# Substitutions in a minibinder against an Actinomycetospora polyketide cyclase family protein

The starting design was a 69-residue minibinder, modelled with its first strand paired along a strand of its target, an Actinomycetospora protein annotated as polyketide cyclase / dehydrase and lipid transport.

Target sequence: MARNLTSWAVTADDVPPATAAFIRRQGTTRGLDRDPLAEVTHGLRVDEETMARRPVGPRSERHTTEMLLTPELLIISYRQGVDDTALHVDPNARVSFHRLDQLEVAKPTVGLAKRAPGALPTPPQSVVSVTSTPLGGAQRTTRHVAAGIGPEVTRFREALDAAVERCRPPSL

Starting design: MYESDSIELGDGSSYLFEFYDDKDKENQADVLKIDKKGDYSDKPIYKLNFKDKTFDEREKIILDYVKNN

Modelled complex:
Amino acid sequence: MARNLTSWAVTADDVPPATAAFIRRQGTTRGLDRDPLAEVTHGLRVDEETMARRPVGPRSERHTTEMLLTPELLIISYRQGVDDTALHVDPNARVSFHRLDQLEVAKPTVGLAKRAPGALPTPPQSVVSVTSTPLGGAQRTTRHVAAGIGPEVTRFREALDAAVERCRPPSL
Amino acid sequence: MYESDSIELGDGSSYLFEFYDDKDKENQADVLKIDKKGDYSDKPIYKLNFKDKTFDEREKIILDYVKNN
Repeated sequence: MARNLTSWAVTADDVPPATAAFIRRQGTTRGLDRDPLAEVTHGLRVDEETMARRPVGPRSERHTTEMLLTPELLIISYRQGVDDTALHVDPNARVSFHRLDQLEVAKPTVGLAKRAPGALPTPPQSVVSVTSTPLGGAQRTTRHVAAGIGPEVTRFREALDAAVERCRPPSL
Repeated sequence: MYESDSIELGDGSSYLFEFYDDKDKENQADVLKIDKKGDYSDKPIYKLNFKDKTFDEREKIILDYVKNN
């Protein structure tokens, strides 16, 4: 179980201004022709805190992931820190866009819980794993996000499952 | 470790990429091999370095690793 995760529901308006601008710019770069934040139906923010082992500097490091669901897309945005004031110099900041009509919600593997050396084990039910070829990407990839446990995470997972089902091409 | 991605291969196994943003491991990813059952070893089989790489260059390095291994 990830002990340093805090998760809560958010709307598009809860996304900090620089992060929202970053998501929009990356959407344009990936070929979106509309504002990806305009139709967000569900959002989950996950703050992860880890204890820093540095002799100087902050005693903990923080990371924020927002997962934002629209009728057509899942957006996953990552940044260092709780606020977004340093986003322009964050070399690890990234966002990915996943079309729901090509997306599979994968079962988290037991291996993820075992592998995180030096970190607390992450229970499978606290991980959201999604498989797709992200917009602008060339390779079908499974993204693994430690989302936490709780009613907010459950609601988001249910909304994601329902949205994927609504977008699924008809089968024969 | 701040995130991980996996990429499935044609034989049903996968590569797992574990990304680090710790100051000592910044711009690095550990590569692991996941078998068809979802099991993998405790040790990474390779390490990628993204020093001075843009996001697109990192994606190309990952793709090239998968194509060549």

Binder S4 and S6 made backbone hydrogen bonds with target H144 and T142. Nearby, binder E3 and D5 formed salt bridges with target R94 and R143, while binder E18 and D30 paired with target R115. The binder's helix lay against target R30, R94 and Q139.

All structures were computed, and every change in binding reflects how a structure prediction model rated that variant's interface, with nothing measured. Each candidate was compared with the template, meaning the best design up to that point.

## Y2→K

Y2→K was strongly disfavored by the calculation. In the binder's first strand, Y2 had rested against target Y78, and with lysine the binder could no longer be placed reliably. A flexible, charged chain probably made a poor replacement for a broad ring against another aromatic residue.

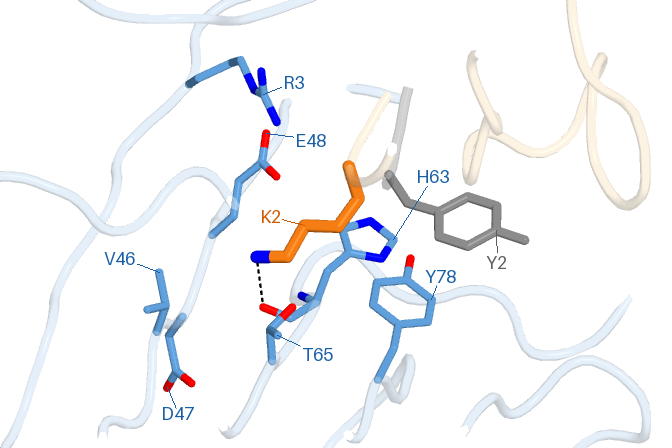
Y2→K near target H63, T65 and Y78, with the old side chain gray, the new one orange and the target's residues blue. The close-ups each come from a single predicted structure, whose polar contacts are dashed; the text follows the consensus of the predictions, so the two can differ.

## F19→Y

The calculation disfavored F19→Y. F19, in the binder's second strand, had only grazed target R94, yet adding a hydroxyl left the binding arrangement uncertain. So marginal a contact did not explain the result.

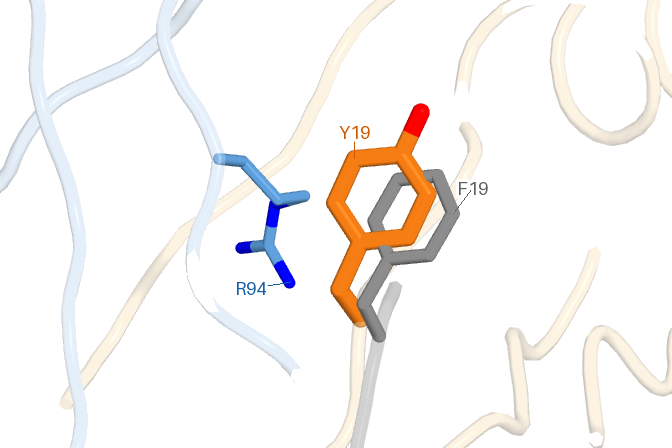
F19→Y beside target R94.

## S6→T

S6→T was heavily disfavored. Binder S6 had paired with the backbone of target T142 and hydrogen-bonded to H144, whereas the threonine variant gave no dependable complex. Threonine keeps a hydroxyl, so its extra methyl group may have crowded the junction between the strands or turned that hydroxyl away.

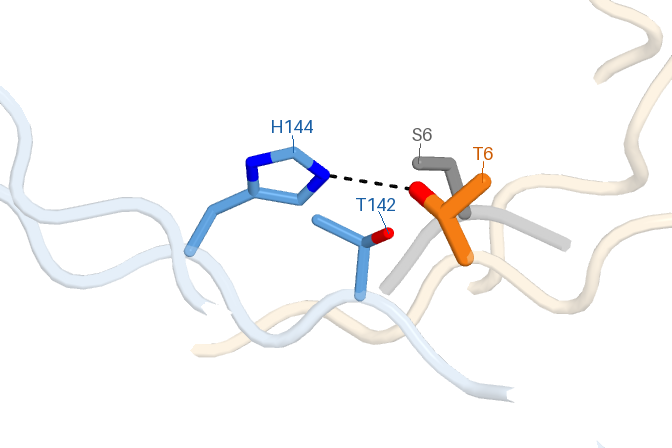
S6→T beside target T142 and H144.

## S6→A

Alanine at the same position, S6→A, was also strongly disfavored by the calculation. It could not offer a side-chain hydrogen bond to target H144, and no convincing placement emerged. Together with threonine, this suggested that the site needed both serine's hydroxyl and its small size.

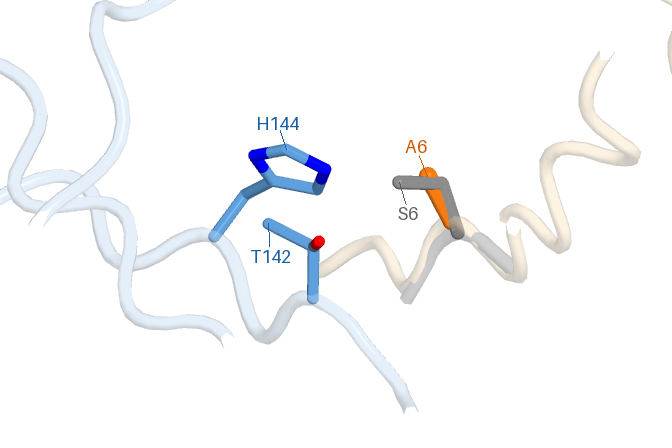
S6→A laid onto the template's pose, beside target T142 and H144.

## E18→R

The calculation strongly disfavored E18→R. From the binder's second strand, E18 had formed a salt bridge with R115 in a target loop. Arginine replaced the negative partner with another positive charge, a plausible reason why the binder found no well-defined position.

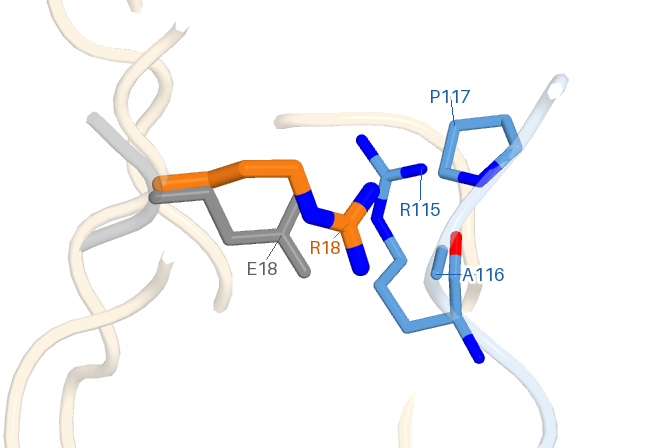
E18→R laid onto the template's pose, near target R115, A116 and P117.

## Y2→E

Y2→E was disfavored by a wide margin. Glutamate removed the binder ring that had met target Y78, and the predicted complex became unreliable. Since both charges had fared badly here, loss of aromatic packing was a likelier explanation than the sign of the charge.

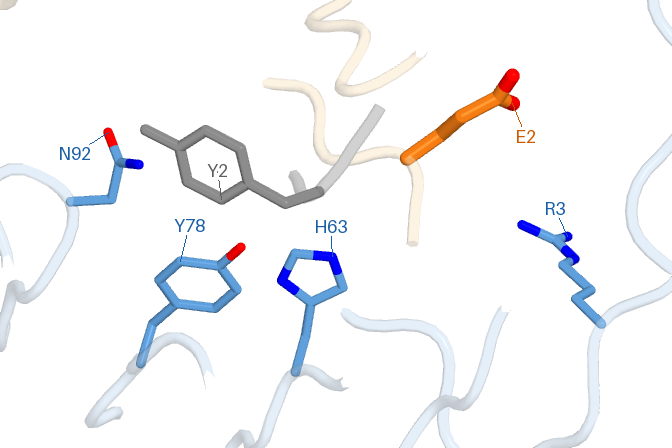
Y2→E near target R3, H63 and Y78.

## E18→L

E18→L, too, was strongly disfavored. Leucine could not preserve the salt bridge to target R115, and the binder's placement was again uncertain. Because leucine is neutral, repulsion could not account for both results at this position, which pointed to the value of the carboxylate itself. The starting design remained the template.

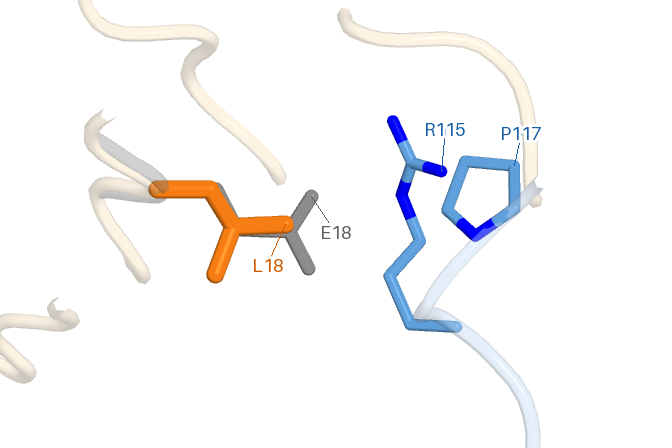
E18→L laid onto the template's pose, near target R115 and P117.

## F55→W

F55→W was strongly favored by the calculation. In the binder's helix, F55 had packed against target R30 and R94. Tryptophan gave up the R30 contact, stayed against R94 and hydrogen-bonded to the backbone of target N92. Binder R58 also gained a hydrogen bond to N92, while binder D21 lost one to target Y78.

Tryptophan offers a broad face for an arginine to lie against, plus a ring NH that phenylalanine lacks. That combination probably anchored the helix to the target's N92 loop. This candidate became the template.

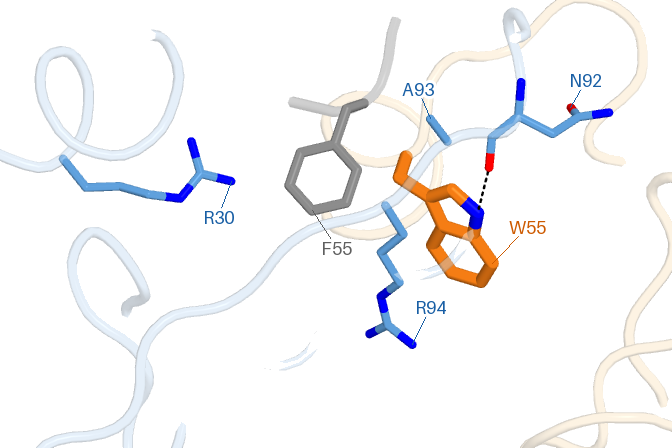
F55→W among target R30, N92, A93 and R94.

## G38→E

The calculation was essentially indifferent to G38→E. G38, in a binder loop, had made no lasting contact with the target, and glutamate only brushed target T109. The position appeared to lie on the fringe of the interface, and the substitution was not kept.

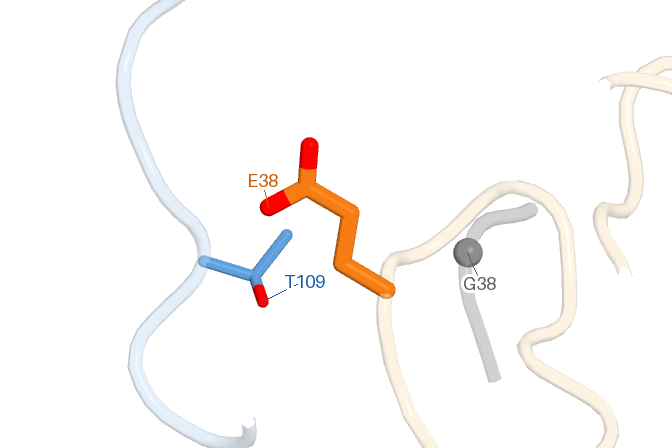
G38→E near target T109.

## E59→K

E59→K was sharply disfavored. In the template, E59 reached from the binder's helix to form a salt bridge with target R94, and the lysine variant had no trustworthy placement. Reversing the charge presumably deprived R94 of a partner and may have added repulsion.

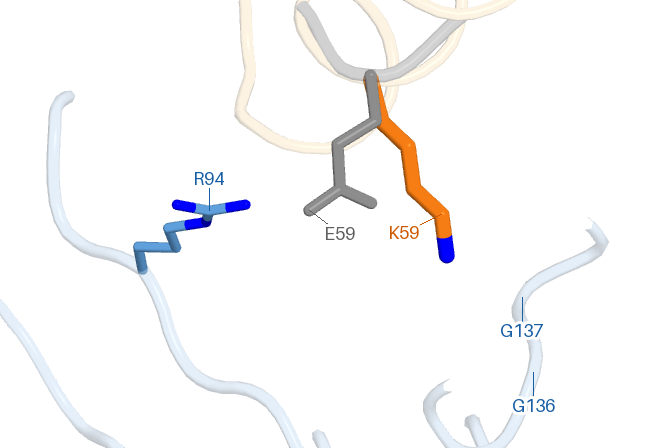
E59→K laid onto the template's pose, near target R94, G136 and G137.

## E8→W

E8→W was disfavored by the calculation. E8, in the binder's first strand, had lacked a stable target contact. W8 packed against target R140 and T141, made a backbone hydrogen bond with R140 and hydrogen-bonded to T142. Elsewhere, binder D21 regained its bond to target Y78 and binder L32 packed against R115, but binder I7 lost its packing on T141.

The bulky ring may have disturbed its neighbor's fit, although the contacts gave no clear explanation. A richer set of contacts did not guarantee better predicted binding.

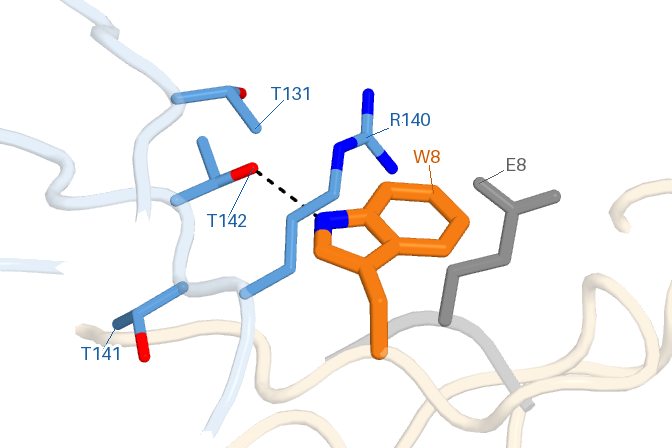
E8→W beside target R140, T141 and T142.

## D22→S

The calculation favored D22→S. Aspartate and serine alike made only glancing contact with target E61 from this binder loop. However, the binder shifted, and its D21 recovered the hydrogen bond to target Y78 and packed against Q80.

Removing a negative charge near E61 may have let the loop settle more comfortably, with the benefit appearing at the neighboring residue. The new template carried both F55→W and D22→S.

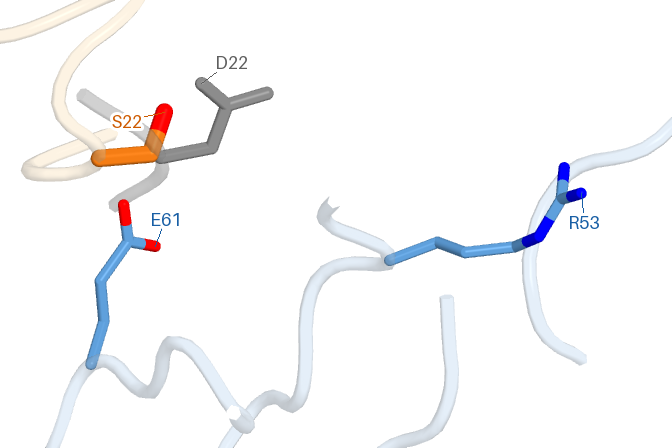
D22→S near target R53 and E61.

## E59→A

E59→A was strongly disfavored by the calculation. Alanine removed the binder's salt bridge from this position to target R94, and no reliable complex was predicted. As at E18, a neutral replacement fared badly just as a positive one had, suggesting that the acidic group was needed.

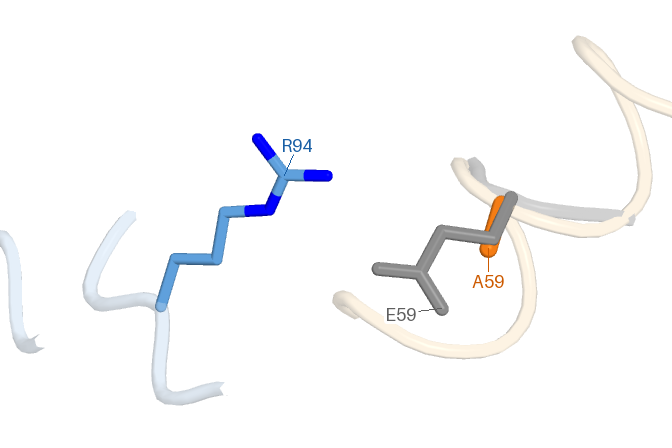
E59→A laid onto the template's pose, near target R94.

## W55→F

Restoring phenylalanine, W55→F, was heavily disfavored. The ring returned to target R30, giving up the packing on R94 and the hydrogen bond to the N92 backbone. Binder R58 lost its own bond to N92 and sat close to the like-charged R94, while binder D5 gained packing on target R143. The reversal showed that tryptophan's predicted advantage persisted with S22 present, and W55 stayed.

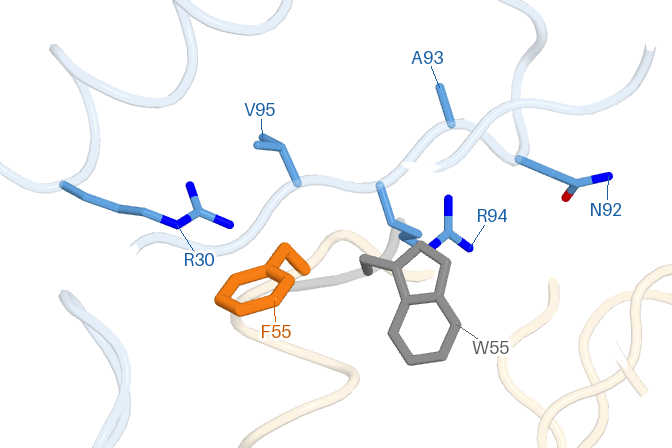
W55→F among target R30, N92, A93 and R94.

## E3→F

E3→F was neither favored nor disfavored to any real degree. In the binder's first strand, E3 had formed salt bridges with target R94 and R143, whereas phenylalanine packed against Y78 and R94. Binder E18 also lost its packing against target R115. The new aromatic contacts may have offset the missing charge pairs, particularly with binder D5 nearby to serve the same arginines. The template kept E3.

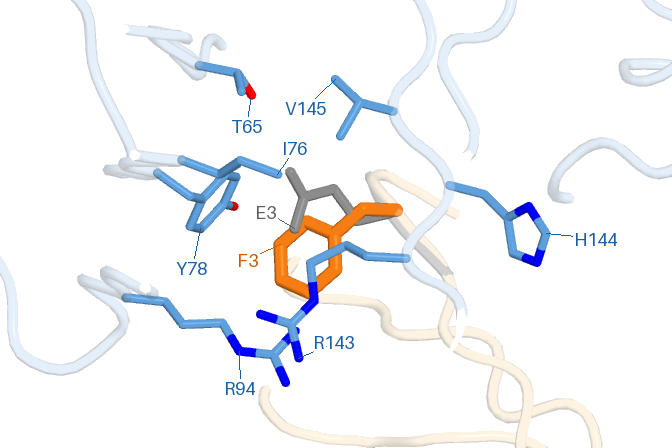
E3→F among target Y78, R94 and R143.

## The resulting design

The best design combined F55→W and D22→S. The calculation strongly favored it over the starting design and predicted its interface with confidence.

Final design: MYESDSIELGDGSSYLFEFYDSKDKENQADVLKIDKKGDYSDKPIYKLNFKDKTWDEREKIILDYVKNN

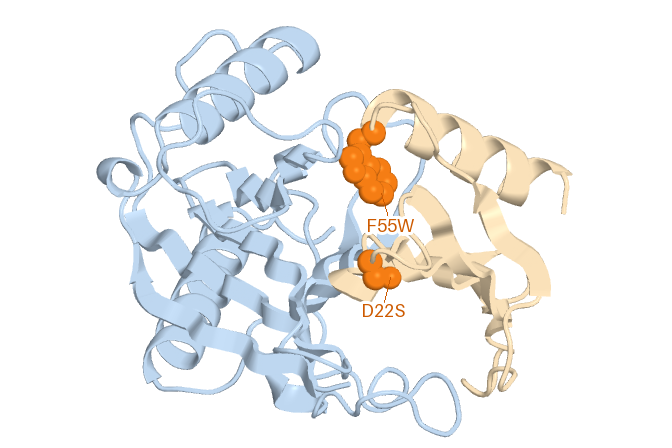
The whole final complex, with the target pale blue, the binder pale orange and the side chains that differ from the start as orange spheres.

## What this target wanted from a binder

The predictions favored a binder strand paired with target T142 and H144, with serine at binder position 6 and an aromatic ring at position 2 against target Y78. They also favored acidic side chains at binder positions 18 and 59, facing target R115 and R94. On the binder's helix, tryptophan at position 55 gave the largest predicted gain, probably by joining packing on R94 to a hydrogen bond with the N92 backbone. Near target E61, neutral serine at binder position 22 was preferred to aspartate.

Binder position 3 accepted either glutamate or phenylalanine, and position 38 either glycine or glutamate. The predictions argued against a charged residue at binder position 2, threonine or alanine at 6, and loss of the acid at 18 or 59. They also argued against tyrosine at 19 and tryptophan at 8, even though the latter added contacts.